Side-chain changes in a minibinder against coral ABHD14A

The target is protein ABHD14A from Scleractinia, the stony corals, and the sequence used may be a single domain of it. The binding site spans helices and loops, mixing hydrophobic side chains with polar and charged ones. The binder is an 87-residue miniprotein that meets this surface with two helices. All structures and binding changes described here are computed, not measured.

Target sequence: MSSALLVPLAAKPADHMKRGRLSSFRINWRVTIGIFLAFTVVSVYYLSTPSAMASRGYLEWEGNDNGIFYREDAPANGGRFTVIFLHGQAFSSQTWDDLGTLKFLSSHDYRVVAVDLPGFVKSKDAEQPRTSEGRSVFLKKFIEKLKIDRPVLVSPSMSGSYSLPFIFQGDQGKHLRGYVPVAPVGTDKYEESDYKSLQLPTLIFYGENDSTLGASSLRRLRNIPDSVIHMMKDAGHACYMANPEEFHEKLLSFLNKL

Starting binder: MKRDRRRMRKIIKEMDRLDPRLHKLMEKMDRLYERLEELKDDPDNPSERDRLRAEIEKVKAEKLRIRKELYNLEKRFRRLRRRARRQ

Co-folded model of the target and the binder:
């Protein structure tokens, strides 16, 4: 019989007492409580911090984890419905945040989502769709991935190349609650009869001094039966930049009627 | 305060000058791609397809130049607006 009892004697209370004093409930218990409290504090900070940062996100897009960037703001109850903000060539989702548009609408019971379109700013690594069909598919996938139900789509300038094919070529107009074109490009690609057949509440913005895209887009858009026209006085092409308060008030009035 | 507002108005005016040019180029690009697609299955005119591709690259280059200028203007506008809001 090996002197295994000397080994158990080495494992006796004396060895345990030396190790036990170091491994006593005092050490493990206090460390365990400290770790739990530390995790609780860190969890509270992460919940607070992620909720502030959760107002921004990336959609994985075609295998890119940081593919499509968007900003979001919503009231605690989720809002009446979602308003999606697109942007013109010189702008981004940041523009709407900087104008106070996102907070203004979320404080009036709307969920707002502002996207950086493919190839722009924080979505710069996403490939721009080359065709109107591809741009329509982009909007459809974006809306589906965010699980947005019948949004209002705010579409200034360049983003008409996304919204108009989405509405007409993708036949997705019936899946919108409303449309807010702001001097959009591409209105001439569709026939007057296409606009006349559209059953979509529409608020048309343009600047008084926008004699090119403002005037040309209005010519087709005004054929939409359920449309309201608002000219922004003393404003150019980016009319919402010239007078954000007026833009916000008219947009809110339109949304409230929907 | 007054200087920042004047600078912001000047930036908006310059963007309003550049933006229509960029939109014309976007419309031209769409027409060129549509025309190229129409000729995709037509073997009778390969030199026209080559001409369209060359024109597309030319328009792309000009778009990128104006877009970069617009992006820089918008960036400057955002900085000035943030400053003005801080009061």
């Amino acid at each position: 019989m090996s002197s295994a009892l000397l080994v158990p004697l080495a494992a006796k209370p004396a060895d345990h007492m030396k190790r036990g004093r170091l491994s006593s409930f005092r050490i493990n218990w206090r460390v365990t409580i400290g770790i739990f409290l530390a995790f609780t504090v860190v969890s509270v900070y992460y919940l607070s911090t992620p909720s502030a940062m959760a107002s921004r996100g990336y959609l994985e897009w075609e295998g890119n984890d940081n593919g499509i960037f968007y900003r979001e703001d919503a009231p605690a109850n989720g809002g009446r419905f979602t308003v999606i903000f697109l942007h013109g060539q010189a702008f981004s989702s940041q523009t709407w945040d900087d104008l106070g548009t996102l907070k203004f609408l979320s404080s009036h019971d709307y969920r707002v989502v502002a996207v950086d379109l493919p190839g722009f700013v924080k979505s710069k690594d996403a490939e721009q769709p080359r065709t109107s069909e591809g741009r329509s598919v982009f909007l459809k996938k974006f809306i589906e991935k965010l699980k947005i139900d019948r949004p209002v789509l705010v579409s200034p300038s360049m983003s008409g190349s996304y919204s108009l094919p989405f509405i007409f070529q993708g036949d997705q107009g019936k899946h919108l609650r409303g449309y807010v074109p702001v001097a959009p490009v591409g209105t001439d690609k569709y026939e007057e009869s296409d606009y006349k057949s559209l059953q979509l509440p529409t608020l048309i913005f343009y600047g008084e001094n926008d004699s090119t895209l403002g005037a040309s887009s209005l010519r087709r858009l005004r054929n939409i039966p359920d449309s309201v026209i608002h000219m922004m006085k003393d404003a150019g092409h980016a009319c919402y930049m010239a007078n954000p308060e007026e833009f916000h008030e008219k947009l809110l009035s339109f949304l409230n009627k929907l | 305060m007054k200087r920042d507002r004047r600078r912001m108005r000047k930036i908006i005016k310059e963007m309003d000058r550049l933006d229509p040019r960029l939109h014309k180029l976007m419309e031209k690009m769409d027409r060129l791609y549509e025309r190229l697609e129409e000729l995709k299955d037509d073997p009778d005119n390969p030199s026209e397809r080559d001409r369209l591709r060359a024109e597309i690259e030319k328009v792309k280059a000009e778009k990128l130049r104006i877009r970069k200028e617009l992006y820089n203007l918008e960036k400057r506008f955002r900085r000035l607006r943030r400053r003005a809001r801080r009061q």

At the start, the binder's first helix lies against target residues Q89, F91, M158, V185, L213 and H237 and reaches the basic R130, R135 and K189. Its second helix runs past target Q89 to F91 and on to D98, L99 and M241. Each mutant is made from and compared with the reference, the best design so far, which is initially the starting binder.

It is M26→R that is evaluated first, and the mutant is predicted to bind about as tightly as the reference. In the first helix, arginine keeps methionine's contact with target M158 but brings a positive charge near target R135, with no new hydrogen bond to offset it. The change is not kept.

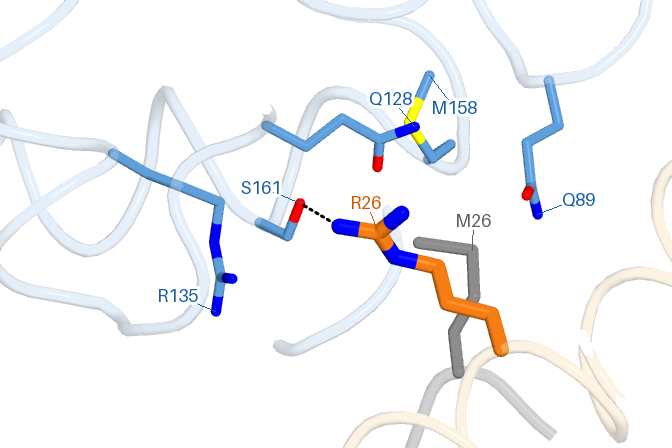
M26→R near target R135, M158 and S161, with the old side chain in gray, the new one in orange and target residues in blue. Dashes in these pictures mark polar contacts in a single prediction; the text goes by what most predictions agree on, which may be fewer bonds.

The prediction is that F77→Y leaves binding essentially unchanged. This second-helix ring still rests on target M241, and the added hydroxyl bonds to that residue's backbone. Elsewhere, binder D19 loses its hydrogen bond to target H237, perhaps cancelling the gain. The reference stands.

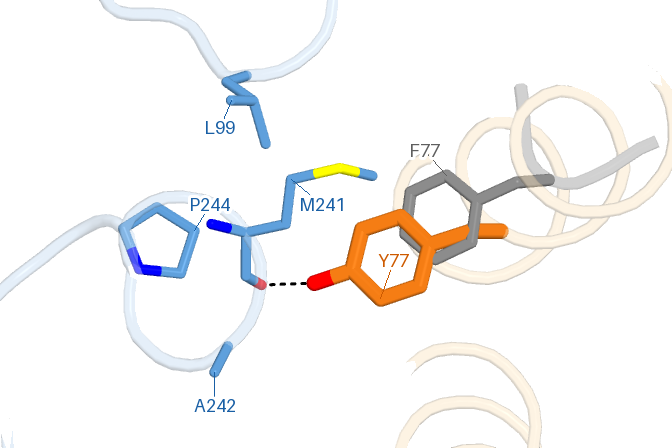
F77→Y with target L99, M241, A242 and P244.

Binding after D16→S + D30→Y, both in the first helix, is predicted to be about the same. Position 16 trades contact with target G236 for a hydrogen bond to the backbone of target H237. Position 30 gives up salt bridges to target R135 and K189 and instead lies against R135. Gains and losses may balance, and neither change is kept.

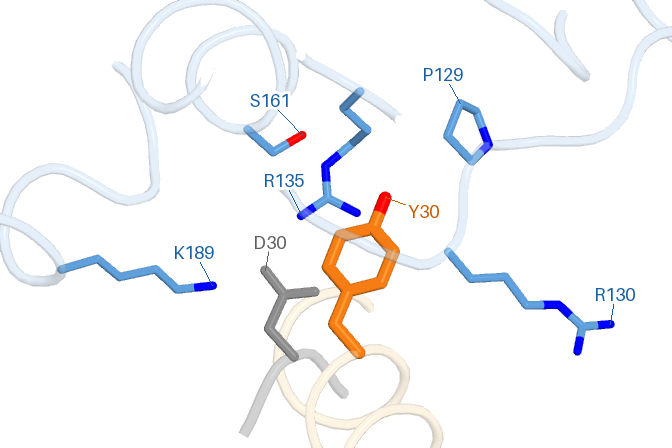
D30→Y with target R130, R135 and K189.

With L22→Y, the binder is expected to be about as tight as the reference. Tyrosine touches target Q89 as leucine does, and binder L70 now reaches Q89 too. The larger ring finds no new partner, and leucine stays.

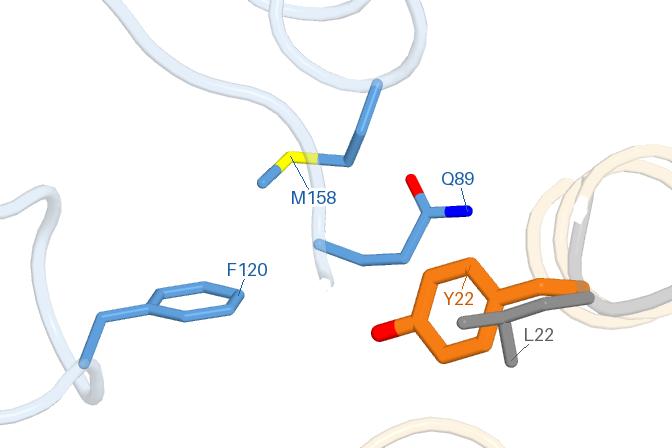
L22→Y with target Q89, F120 and M158.

The model suggests that D16→F + M26→Y + R81→F weakens binding. The original binder residues contact target G236, M158 and L99, respectively. The mutant cannot be placed reliably on the target, so there are no new contacts to interpret. Three aromatic rings may crowd the interface, but none can be singled out, and all are dropped.

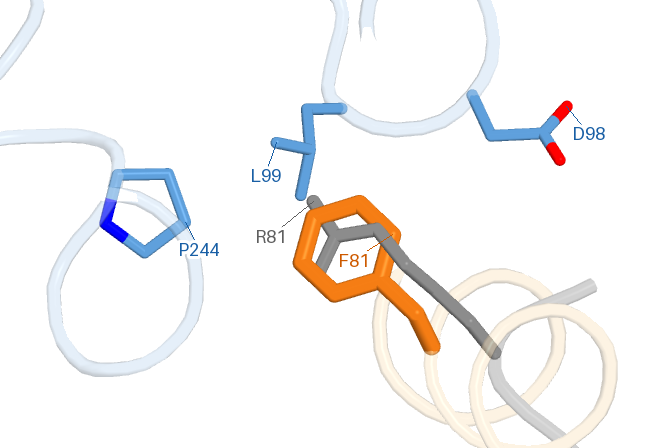
R81→F with target D98, L99 and P244.

Binding after R67→Y + R81→N is computed to be weaker. In the reference, these second-helix arginines lean on the target, R67 on Q89 and F120, and R81 on L99. The mutant's binding geometry is again uncertain, leaving the cause open, although both weakened mutants lack binder R81. The reference is retained.

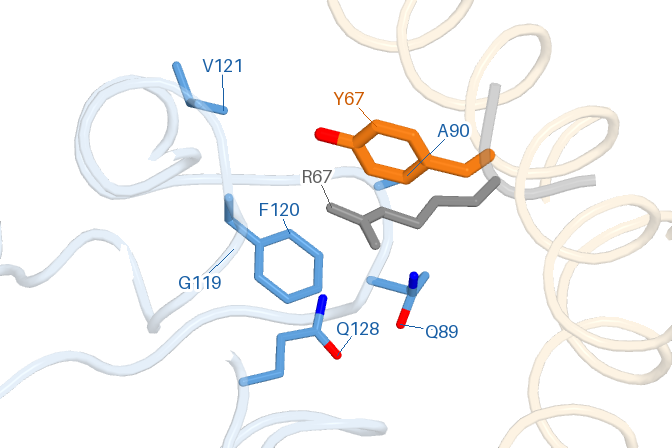
R67→Y with target Q89, A90 and F120.

Next comes R9→K + E74→R, and the result is a predicted tighter binder, which becomes the reference. Position 9 has no stable target contact before or after. Position 74 stays against target F91 but loses its hydrogen bond to target T95, and binder R82 loses its salt bridge to target D98. These losses do not explain the gain. Removing an acid near D98 may relieve repulsion, though the two changes are not tested apart.

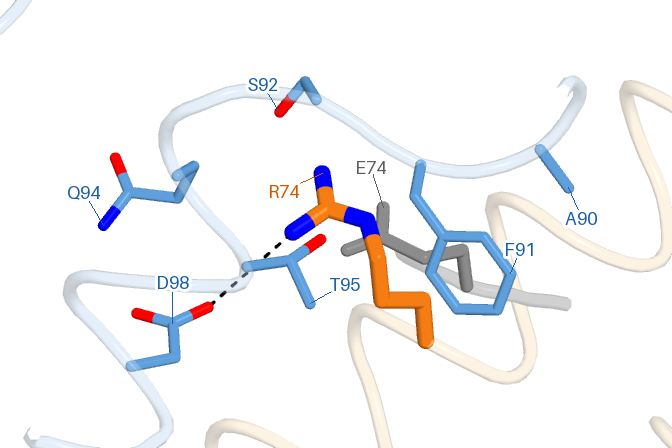
E74→R with target F91, T95 and D98.

The prediction for R74→S is little change in binding. Serine still touches target F91 and bonds to the backbone of target A90. Binder R85 gains a salt bridge to target E245, while binder D19 loses its bond to target H237. A positive charge at position 74 thus seems dispensable, but R74 stays.

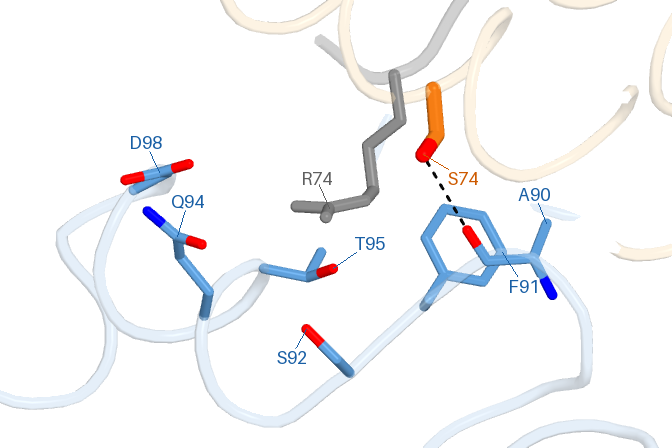
R74→S with target A90, F91 and D98.

Binding after R74→K is also modelled as about the same. Lysine exchanges the contact with target F91 for a hydrogen bond to the target A90 backbone, and binder D19 gains a bond to target S157. Since arginine, serine and lysine perform alike, the absence of glutamate may be what counts here. The reference is unchanged.

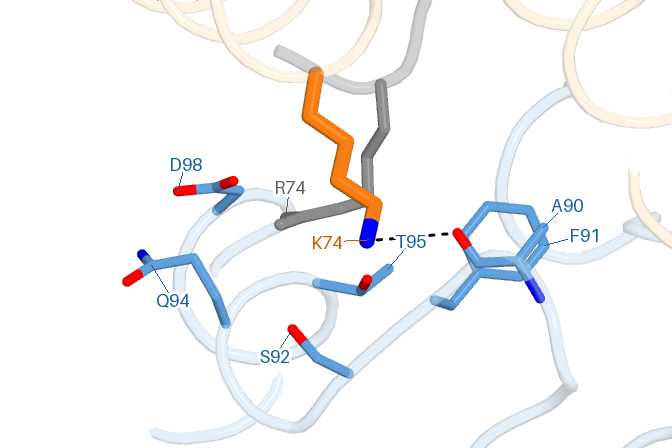
R74→K with target A90, F91 and D98.

When H23→L is evaluated, the mutant is predicted to bind more tightly than the reference. In the first helix, histidine sits against target V185 and L213, whereas leucine sits against M158 and V185. A nonpolar side chain probably suits this greasy patch better than a polar ring does. Binder R74 also gains contact with target A90, including a backbone hydrogen bond, while binder R81 loses a salt bridge to target E245. L23 is carried forward.

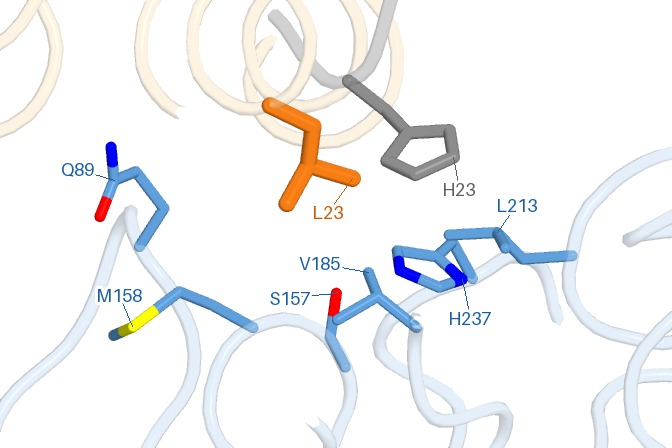
H23→L with target M158, V185 and L213.

The model indicates that M26→R, made on this reference, strengthens binding. Methionine here touches target M158 and V185. Arginine keeps the M158 contact and is again near target R135, but now also forms a hydrogen bond to target S161. Elsewhere, binder F77 gains contact with target L99, while binder D16 and R74 lose packing against target G236 and A90. The S161 bond may explain why a previously neutral change now helps, perhaps because L23, one helical turn away, alters the local fit. R26 is kept.

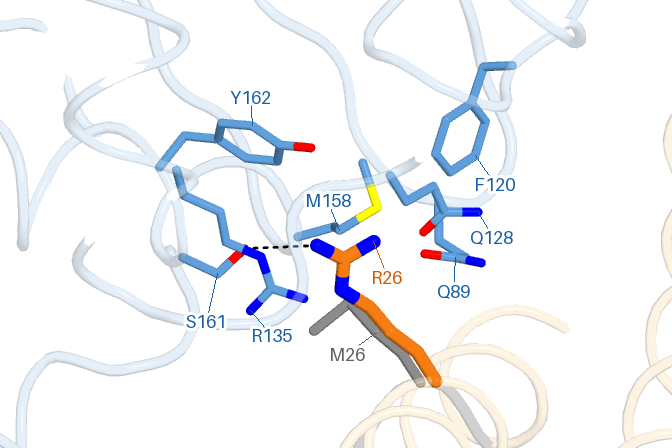
M26→R with target R135, M158 and S161.

Binding after R81→G + R85→D is predicted to be weaker. In the reference, binder R81 lies on target L99, bonds to the backbone of target D98 and L99, and pairs with target E245. Glycine does none of this and may loosen the helix, and binder F77 also loses contact with L99. Position 85 has no lasting contact in either form. Losing R81 is the likelier cause, though it is not isolated, and both changes are discarded.

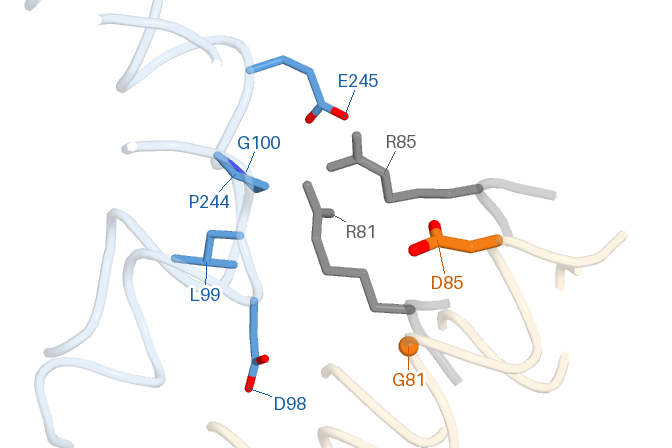
R81→G + R85→D with target D98, L99 and E245.

With D19→N, the binder is expected to be about as tight as the reference. The first-helix aspartate only grazes target Q89, A90, S157 and H237, while asparagine forms a hydrogen bond to H237. Neither that bond nor the charge appears decisive, and D19 stays.

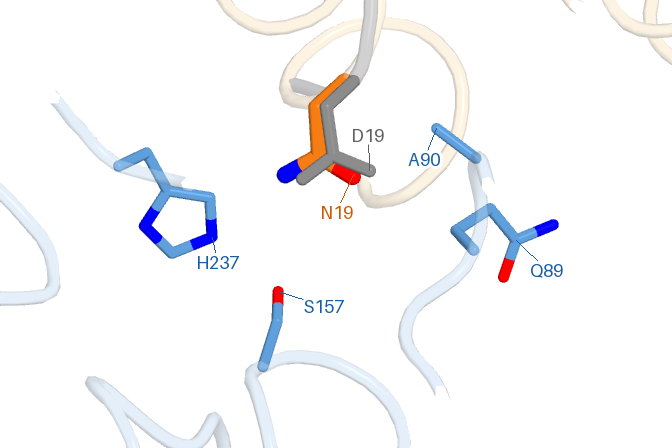
D19→N with target Q89, A90, S157 and H237.

The prediction is that I12→L + R49→K + F77→Y strengthens binding, and all three are kept. Leucine touches target M241 as isoleucine does, and position 49 has no persistent target contact. Y77 stays on M241 and bonds to its backbone but leaves target L99, and binder D16 loses a bond to the target A238 backbone. Because F77→Y alone was neutral earlier, its hydrogen bond cannot simply be credited. The two side chains may fit better around M241 together.

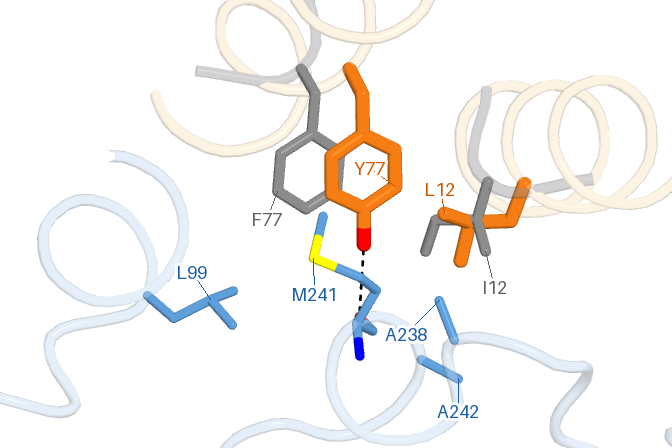
I12→L + F77→Y with target L99, A238 and M241.

Binding after L22→A + R67→Q is computed to be stronger, and this mutant becomes the reference. Alanine remains in contact with target Q89. Binder R67 only brushes target G119 and F120, whereas glutamine rests on Q89 and hydrogen-bonds to both its side chain and its backbone. Binder Y71 gains contact with target A90, and binder K63 no longer sits near the like-charged target R130. The paired bonds plausibly contribute, and the smaller alanine may make room for them, but the effects are not separated.

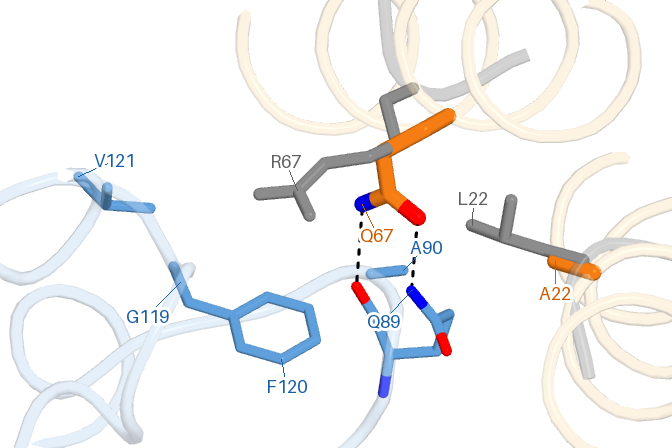
L22→A + R67→Q with target Q89, A90 and F120.

This is the best design overall. It carries R9→K + I12→L + L22→A + H23→L + M26→R + R49→K + R67→Q + E74→R + F77→Y and is predicted to bind far better than the start, with a confidently modelled interface.

Final binder: MKRDRRRMKKILKEMDRLDPRALKLREKMDRLYERLEELKDDPDNPSEKDRLRAEIEKVKAEKLRIQKELYNLRKRYRRLRRRARRQ

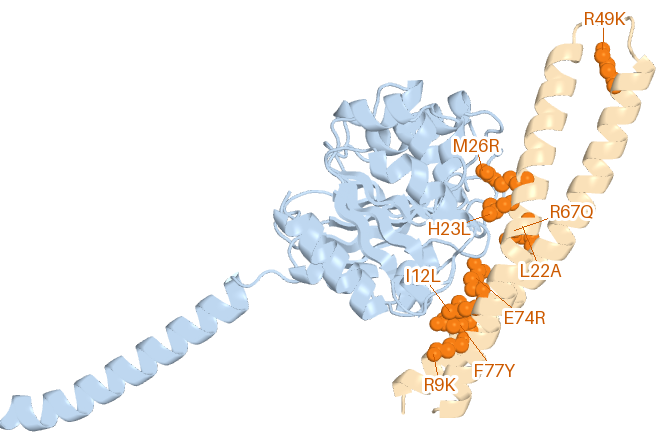
The final complex, with the target in pale blue, the binder in pale orange and side chains that differ from the start as orange spheres.

For this target, the predictions favor nonpolar contacts supported by well-placed hydrogen bonds. The clearest preferences are at binder position 23, for leucine against target M158 and V185, and at 26, for arginine when it can reach target S161. Supported only in combination are glutamine at 67 with alanine at 22 around target Q89, and leucine at 12 with tyrosine at 77 on target M241. In the final model, binder M15 and R74 cover target F91, L70 and Y71 meet target A90, and D16 bonds to the target H237 backbone. Binder K9 pairs with target D234, D30 with target R130 and R135, and R78 with target D98. Position 19 accepts aspartate or asparagine, and position 74 accepts arginine, lysine or serine. The predictions argue against glutamate at 74, adding several aromatic rings at once, and replacing binder R81 beside target L99. Every mutant lacking that arginine is predicted to bind more weakly, though each also carries other changes.